The binder covers a patch of methylated-DNA--protein-cysteine methyltransferase from Actinomycetes where a helix bearing alanines and arginines lies beside loops rich in glycine and lysine. The binder itself is a 71-residue miniprotein that meets this surface mainly through its first and fourth helices. None of the designs has been made or assayed, and their structures and binding effects are all computed.

Target sequence: MSETARWATVNTPDGPFTLIADDNDRILASGWVDDPDYLAALIHSRIQPETVRHAPLAELTGAVEAYYAGDHDIVTKIPVRQHSGDFLLHAWDVLRAVDAGEVVTYSEFAERAGNAPAIRAAASACARNAAALFVPCHRVIGKSGKLTGFRYGVDIKRSLLEREAA

Starting binder sequence: DPMTDEEANLVASYLVDDEFAEAVAFLKPRKDKSDDYRRAYELAKKMKAVDNGDIRFEYLIQAIFVLFLQN

Predicted complex (target, then binder):
């Protein structure tokens, strides 16, 4: 099935945020870059859109704007479409259930995903997440409380967590 | 001698918790057992040496590919 995805960029206090959505307004990829090609490369080949074009995505960019205005829950209601093996798909669903203002360690995340010993897999779910913000991998932290890594930088991860704790 | 799943999970747990000295200590005597051990060891050393979280995340991504690339 041929699929045309659309991308749009919205300015945020953390810089430009770009998102790519499929024909049904499900998020395929998103993040703090002004570069839709970078984000498209994160989309799994099995669901890679045939074309990606610039277009208004007012409901989706509005959700990002609402997040920064203090409505942190609206982004969790936006549908996301990612592809992987069963564990990573489940792990991303588990991440969507981690509320704003809550943080979990990698061990706690792995336990919630049903595989407490598999820290490696929990780390992979965070590293391979194409849909930042909408799948909130920024809420996973090290057991010492350190903000270990984040694809878009530790400063943005800190900003998100500080907003969500307020 | 390929890295076992248990060893890969242990190293990953050290790295995600900023326990880089522990990762290096575990990997150093094992670094010549296979290419995966050696690559993980070199990445853990790089993560330990840098004081910039963004650079550490780039190394973590590479380390996860080594540790999760299994089979």
């Amino acid at each position: 099935m041929s699929e045309t995805a659309r991308w749009a960029t919205v300015n945020t206090p953390d810089g430009p945020f770009t998102l790519i959505a499929d024909d049904n307004d499900r998020i395929l990829a998103s993040g703090w870059v002004d570069d839709p090609d970078y984000l498209a490369a994160l989309i799994h080949s099995r669901i890679q859109p045939e074309t990606v074009r610039h277009a208004p995505l007012a409901e989706l960019t509005g959700a990002v704007e609402a997040y920064y205005a203090g409505d942190h829950d609206i982004v969790t209601k936006i549908p996301v479409r990612q592809h992987s093996g069963d564990f990573l798909l489940h792990a991303w669903d588990v991440l969507r259930a981690v509320d704003a203002g809550e943080v979990v360690t990698y061990s706690e995340f792995a336990e919630r995903a049903g595989n407490a010993p598999a820290i490696r897999a929990a780390a992979s779910a965070c590293a391979r997440n194409a849909a930042a913000l909408f799948v909130p991998c920024h809420r996973v932290i090290g057991k010492s409380g350190k903000l270990t890594g984040f694809r878009y930088g530790v400063d943005i991860k800190r900003s998100l967590l500080e907003r969500e704790a307020a | 001698d390929p890295m076992t799943d248990e060893e890969a999970n242990l190293v990953a747990s050290y790295l995600v918790d900023d326990e880089f000295a522990e990762a290096v200590a575990f990997l150093k005597p094992r670094k010549d057992k296979s290419d995966d051990y050696r690559r993980a060891y070199e990445l853990a050393k790089k993560m330990k040496a840098v004081d910039n979280g963004d650079i550490r995340f780039e190394y973590l991504i590479q380390a996860i590919f080594v540790l999760f690339l299994q089979n």

Each trial mutates the baseline, the best design so far, and is compared with it. The first mutation is A8S, in helix 1, where the binder's Ala8 rests against the target's Arg120. Predicted binding stays about level, and the baseline is kept. Serine holds the same contact, and the binder's Asn9 gains hydrogen bonds to the target backbone at Pro117 and Ile119, without evident benefit.

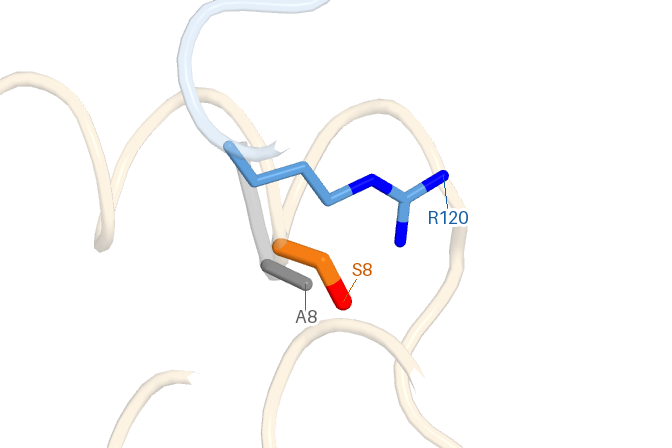
A8S beside target Arg120, with the old side chain gray, the new one orange and target residues blue. Only one of the repeated predictions is pictured each time, with dashes for its possible hydrogen bonds; the discussion ignores those that don't recur across predictions.

F68L alters a binder loop residue whose ring lies against the target's Arg120, Ala121 and Ser124. Relative to the baseline, the variant is expected to bind about equally, so Phe68 stays. Leucine reaches only Arg120, while the binder's Asn9 gains a hydrogen bond to the backbone of target Pro117. The full ring seems dispensable here.

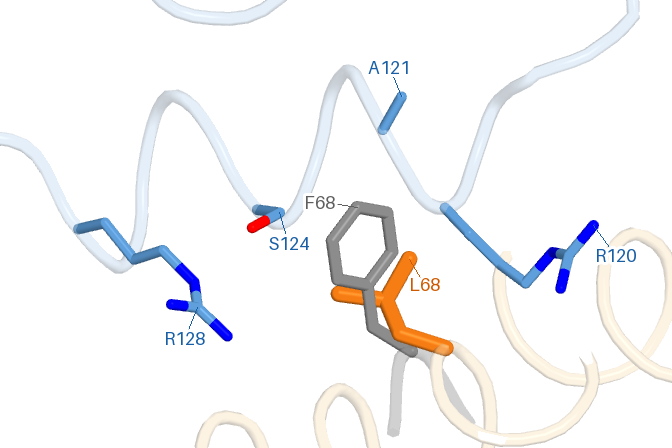
F68L with target Arg120, Ala121, Ser124 and Arg128.

D18Q replaces the binder's loop residue Asp18, which touches target Lys146 and Thr148. Swapping in glutamine is predicted to leave a weaker binder, and it is set aside. The variant cannot be placed reliably on the target, but losing a negative charge beside a lysine is a plausible cause.

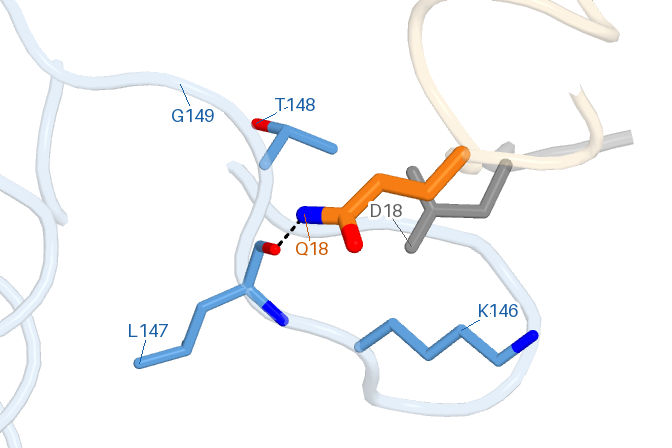
D18Q with target Lys146, Leu147, Thr148 and Gly149.

D18E+G53E lengthens that same acidic side chain and adds another in helix 4, where Gly53 has no lasting target contact. The pair makes the modelled binder stickier and becomes the baseline. Glu18 lies against target Lys146, and Glu53 reaches target Val154. Elsewhere, binder Asn9 bonds to the backbone of target Pro117 and Ile119, binder Ile61 meets target Ala127, and binder Leu67 stops leaning on target Arg120. Neither mutation can be credited alone.

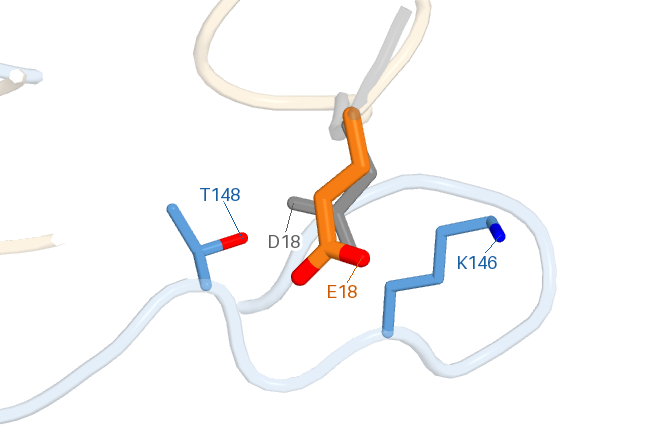
D18E with target Lys146 and Thr148.

D17N neutralizes Asp17 in helix 1, which touches target Lys143 and hydrogen-bonds to its backbone. Predicted binding drops sharply, and the baseline stands. No dependable bound structure emerges, so the contacts cannot explain why such a modest change costs so much in this design.

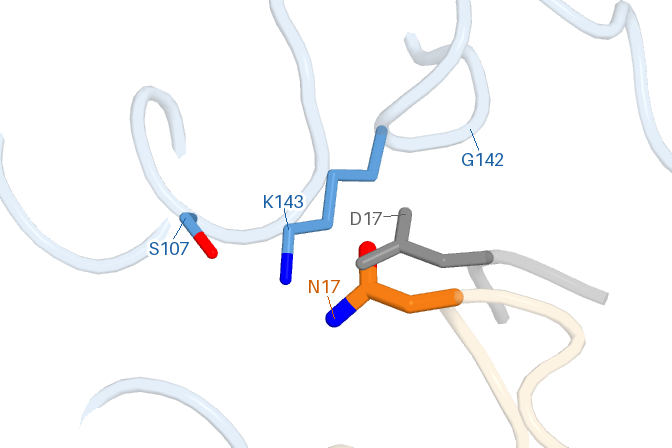
D17N with target Ser107, Gly142 and Lys143.

S13F+F68W enlarges two binder residues: Ser13 in helix 1, against target Ile119, and Phe68, against target Arg120, Ala121 and Ser124. Compared with the baseline, the pair is expected to bind far worse and is dropped. Its placement is uncertain. Crowding against the target helix is plausible, though either mutation could be responsible.

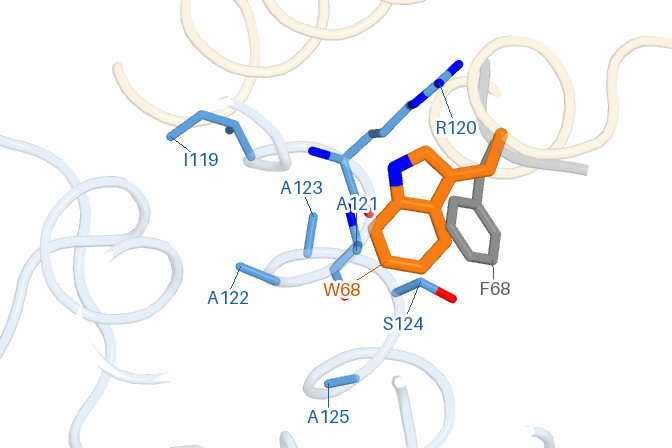
F68W, overlaid on the earlier design's pose, with target Ile119 through Ala125.

A12W changes a helix 1 alanine that sits against target Arg120. Introducing tryptophan leaves a much weaker binder in the prediction, so Ala12 remains. The complex is poorly defined, probably because an indole cannot fit where a methyl group lets the helices approach closely.

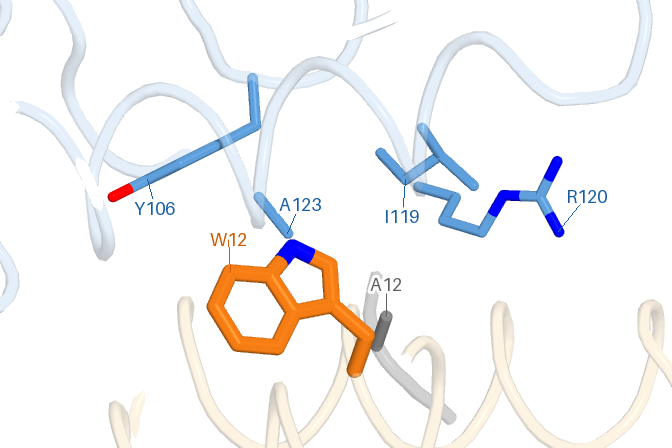
A12W with target Tyr106, Ile119, Arg120 and Ala123.

I61V trims one carbon from Ile61 in helix 4, which contacts target Ala127. The mutation renders the modelled binder far less sticky and is not kept. There is no trustworthy arrangement to inspect, but this baseline may depend on isoleucine's reach toward Ala127.

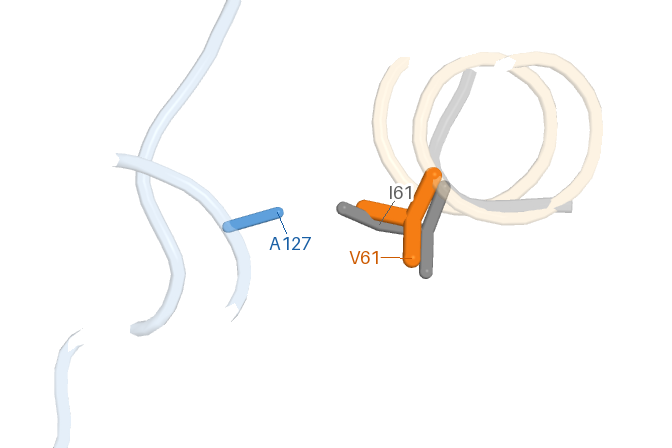
I61V, overlaid on the earlier design's pose, with target Ala127.

P2S lies in the binder's N-terminal loop, where proline makes no steady contact with the target. Computed binding goes down, and Pro2 is retained. Serine makes no steady contact either, so the interface does not explain the loss.

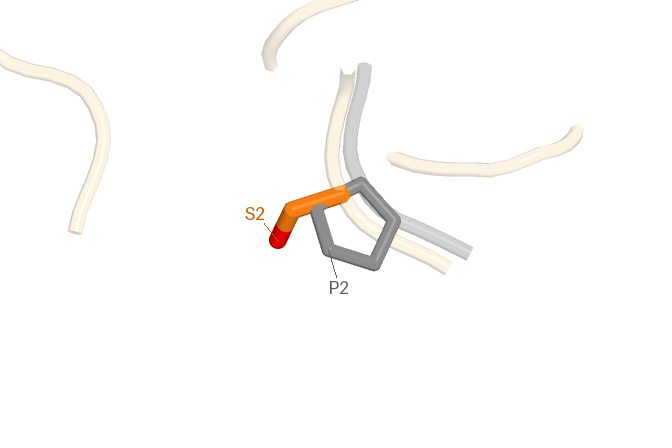
P2S, with no target residue near enough to draw.

E18K reverses the charge of the binder loop residue lying against target Lys146. Relative to the baseline, it is predicted to bind far worse and is discarded. No reliable complex results, and repulsion between the lysines is a likely cause. Together with the smaller loss for glutamine, this suggests that position 18 prefers an acid.

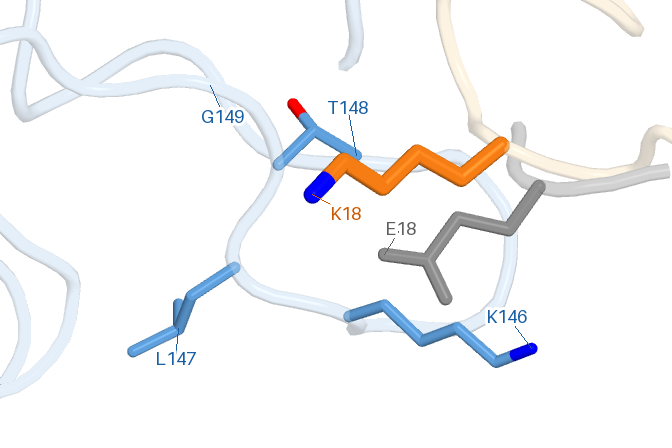
E18K with target Lys146, Leu147, Thr148 and Gly149.

D5Y replaces Asp5 in helix 1, which touches target Arg120 and forms a salt bridge with it. Putting in tyrosine is expected to give a much weaker binder, and the aspartate stays. The new contacts are unresolved, but a bulky neutral ring cannot supply that charge pairing, which may account for the loss.

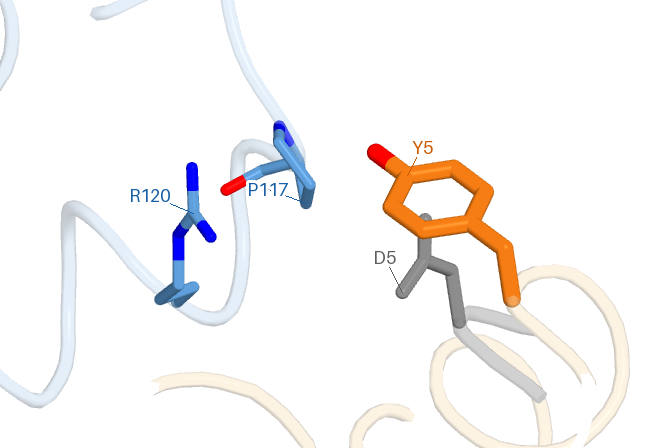
D5Y with target Pro117 and Arg120.

D17M+F68I changes both the binder residue bonded to the backbone of target Lys143 and the ring on target Arg120, Ala121 and Ser124. Together they make the modelled binder far less sticky, and neither is kept. The variant has no settled position on the target. Methionine's loss of the polar group is one suspect, since leucine is tolerated at position 68, but isoleucine branches differently and may also contribute.

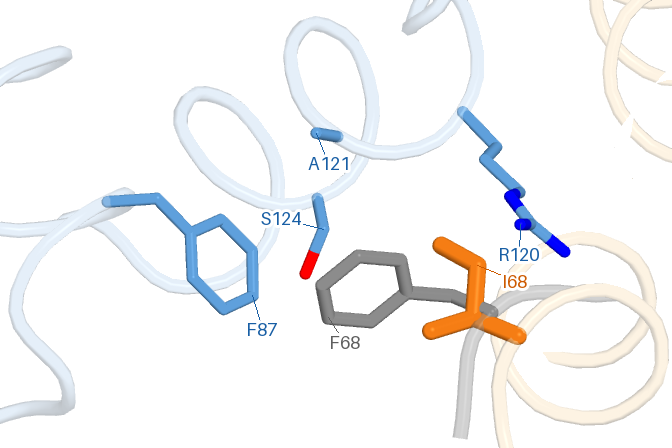
F68I, overlaid on the earlier design's pose, with target Phe87, Arg120, Ala121 and Ser124.

F57V+L67A shrinks two residues of helix 4. Phe57 lies across target Gly149, Phe150 and Arg151, and the backbone of Leu67 hydrogen-bonds to target Arg120. Predicted binding falls steeply, leaving the baseline unchanged. The bound geometry is uncertain. Alanine could still make a backbone bond, so the missing ring is a plausible cause, although the trial does not separate the two.

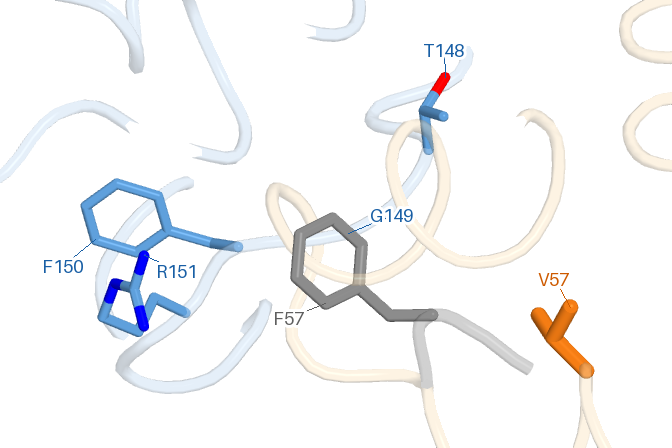
F57V, overlaid on the earlier design's pose, with target Thr148, Gly149, Phe150 and Arg151.

D54Y replaces Asp54 in helix 4, which hydrogen-bonds to the backbone of target Val154. Against the baseline, the variant is expected to bind better, and it is carried forward. Tyrosine settles on target Tyr152 and Gly153, where the lack of a side chain on glycine probably leaves room for a flat ring. Binder Asp5, Asp17 and Glu18 gain contacts with target Arg120, Gly142 and Thr148, respectively. Meanwhile, binder Glu53 and Ile61 ease away from target Val154 and Ala127.

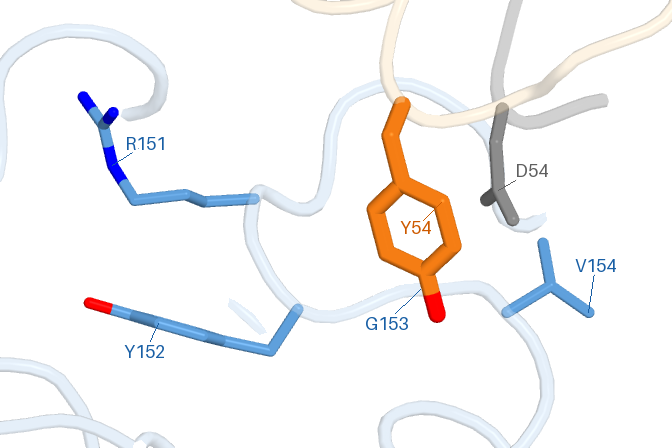
D54Y with target Arg151, Tyr152, Gly153 and Val154.

D17N is tried on this baseline, where Asp17 touches target Gly142 and Lys143 and engages the lysine through both a salt bridge and a bond to its backbone. Swapping in asparagine gives a stronger predicted binder, which becomes the baseline. Asn17 keeps the packing and hydrogen bond at Lys143 without the salt bridge, and binder Val16 gains contact with target Ala123. The contacts do not clearly explain the reversal from the earlier trial, but the effect evidently depends on the surrounding sequence, which differs only by D54Y.

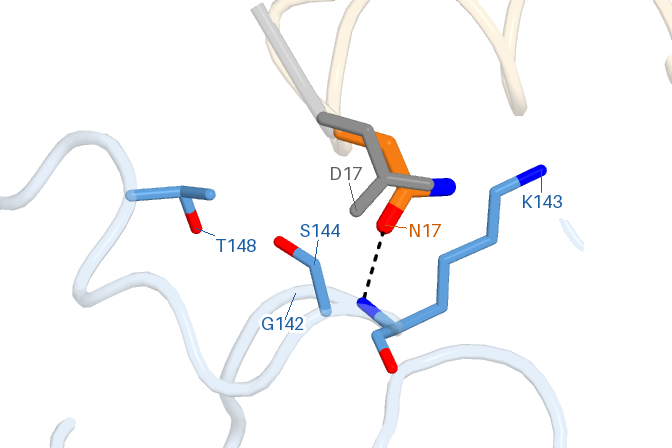
D17N with target Gly142, Lys143, Ser144 and Thr148.

L69K puts a charge in the binder's C-terminal loop, where Leu69 has no persistent target contact. It renders the modelled binder stickier and is adopted. Lys69 has no persistent contact either, but the backbones of binder Phe68 and Gln70 now hydrogen-bond to target Arg128, and Gln70 meets target Phe87. The benefit may be indirect, through a repositioned tail.

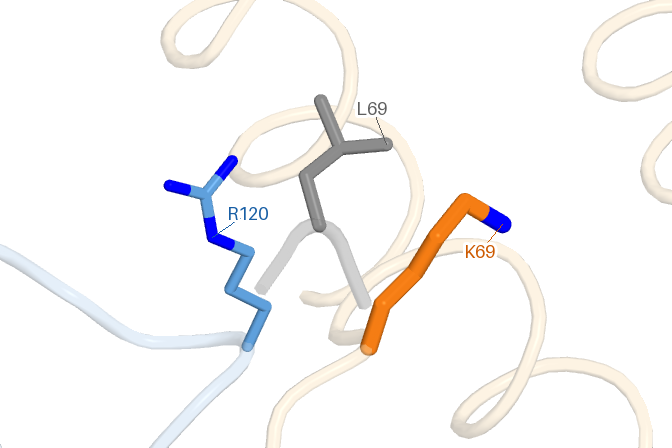
L69K with target Arg120.

I61V is applied to this baseline, in which Ile61 only grazes target Ala127 and Arg151. Predicted binding stays about the same, and isoleucine is retained. Valine brushes the same residues. The extra carbon seems to matter only when the side chain presses on Ala127, as in the earlier trial.

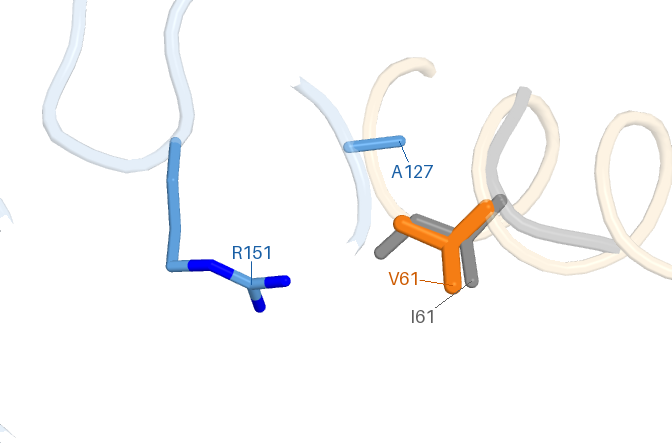
I61V with target Ala127 and Arg151.

The best design overall carries D17N+D18E+G53E+D54Y+L69K. It has a confidently modelled interface and is predicted to bind far better than the start.

Final binder sequence: DPMTDEEANLVASYLVNEEFAEAVAFLKPRKDKSDDYRRAYELAKKMKAVDNEYIRFEYLIQAIFVLFKQN

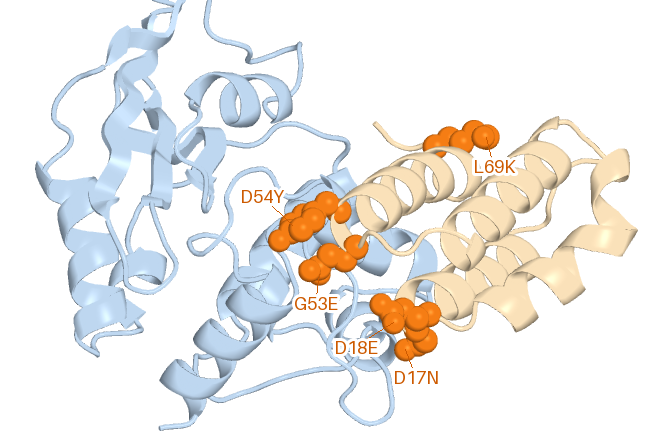
The whole final complex, with the target pale blue, the binder pale orange and side chains that differ from the start as orange spheres.

The predictions favor a binder whose first helix fits closely around target Ile119 and Arg120, with an acid at position 5, Asn9 bonding to the target backbone, and small residues at 8, 12 and probably 13. Near target Lys143 and Lys146, they favor an acid at binder position 18, accompanied by the salt bridge from Glu19. Position 17 suits a hydrogen-bonding side chain, aspartate or asparagine according to context.

On helix 4, the favored design lays Tyr54 and Phe57 over the target loop from Gly149 to Gly153, with Glu53 alongside and Ile64 against the target helix. Isoleucine is the safer choice at binder position 61, phenylalanine or leucine serves at 68, and lysine is preferred to leucine at 69. The predictions argue against bulk at position 12, a positive charge at 18, loss of the acid at 5, serine in place of Pro2, and shrinking 57 and 67 together. They also favor retesting a mutation once the interface around it has changed.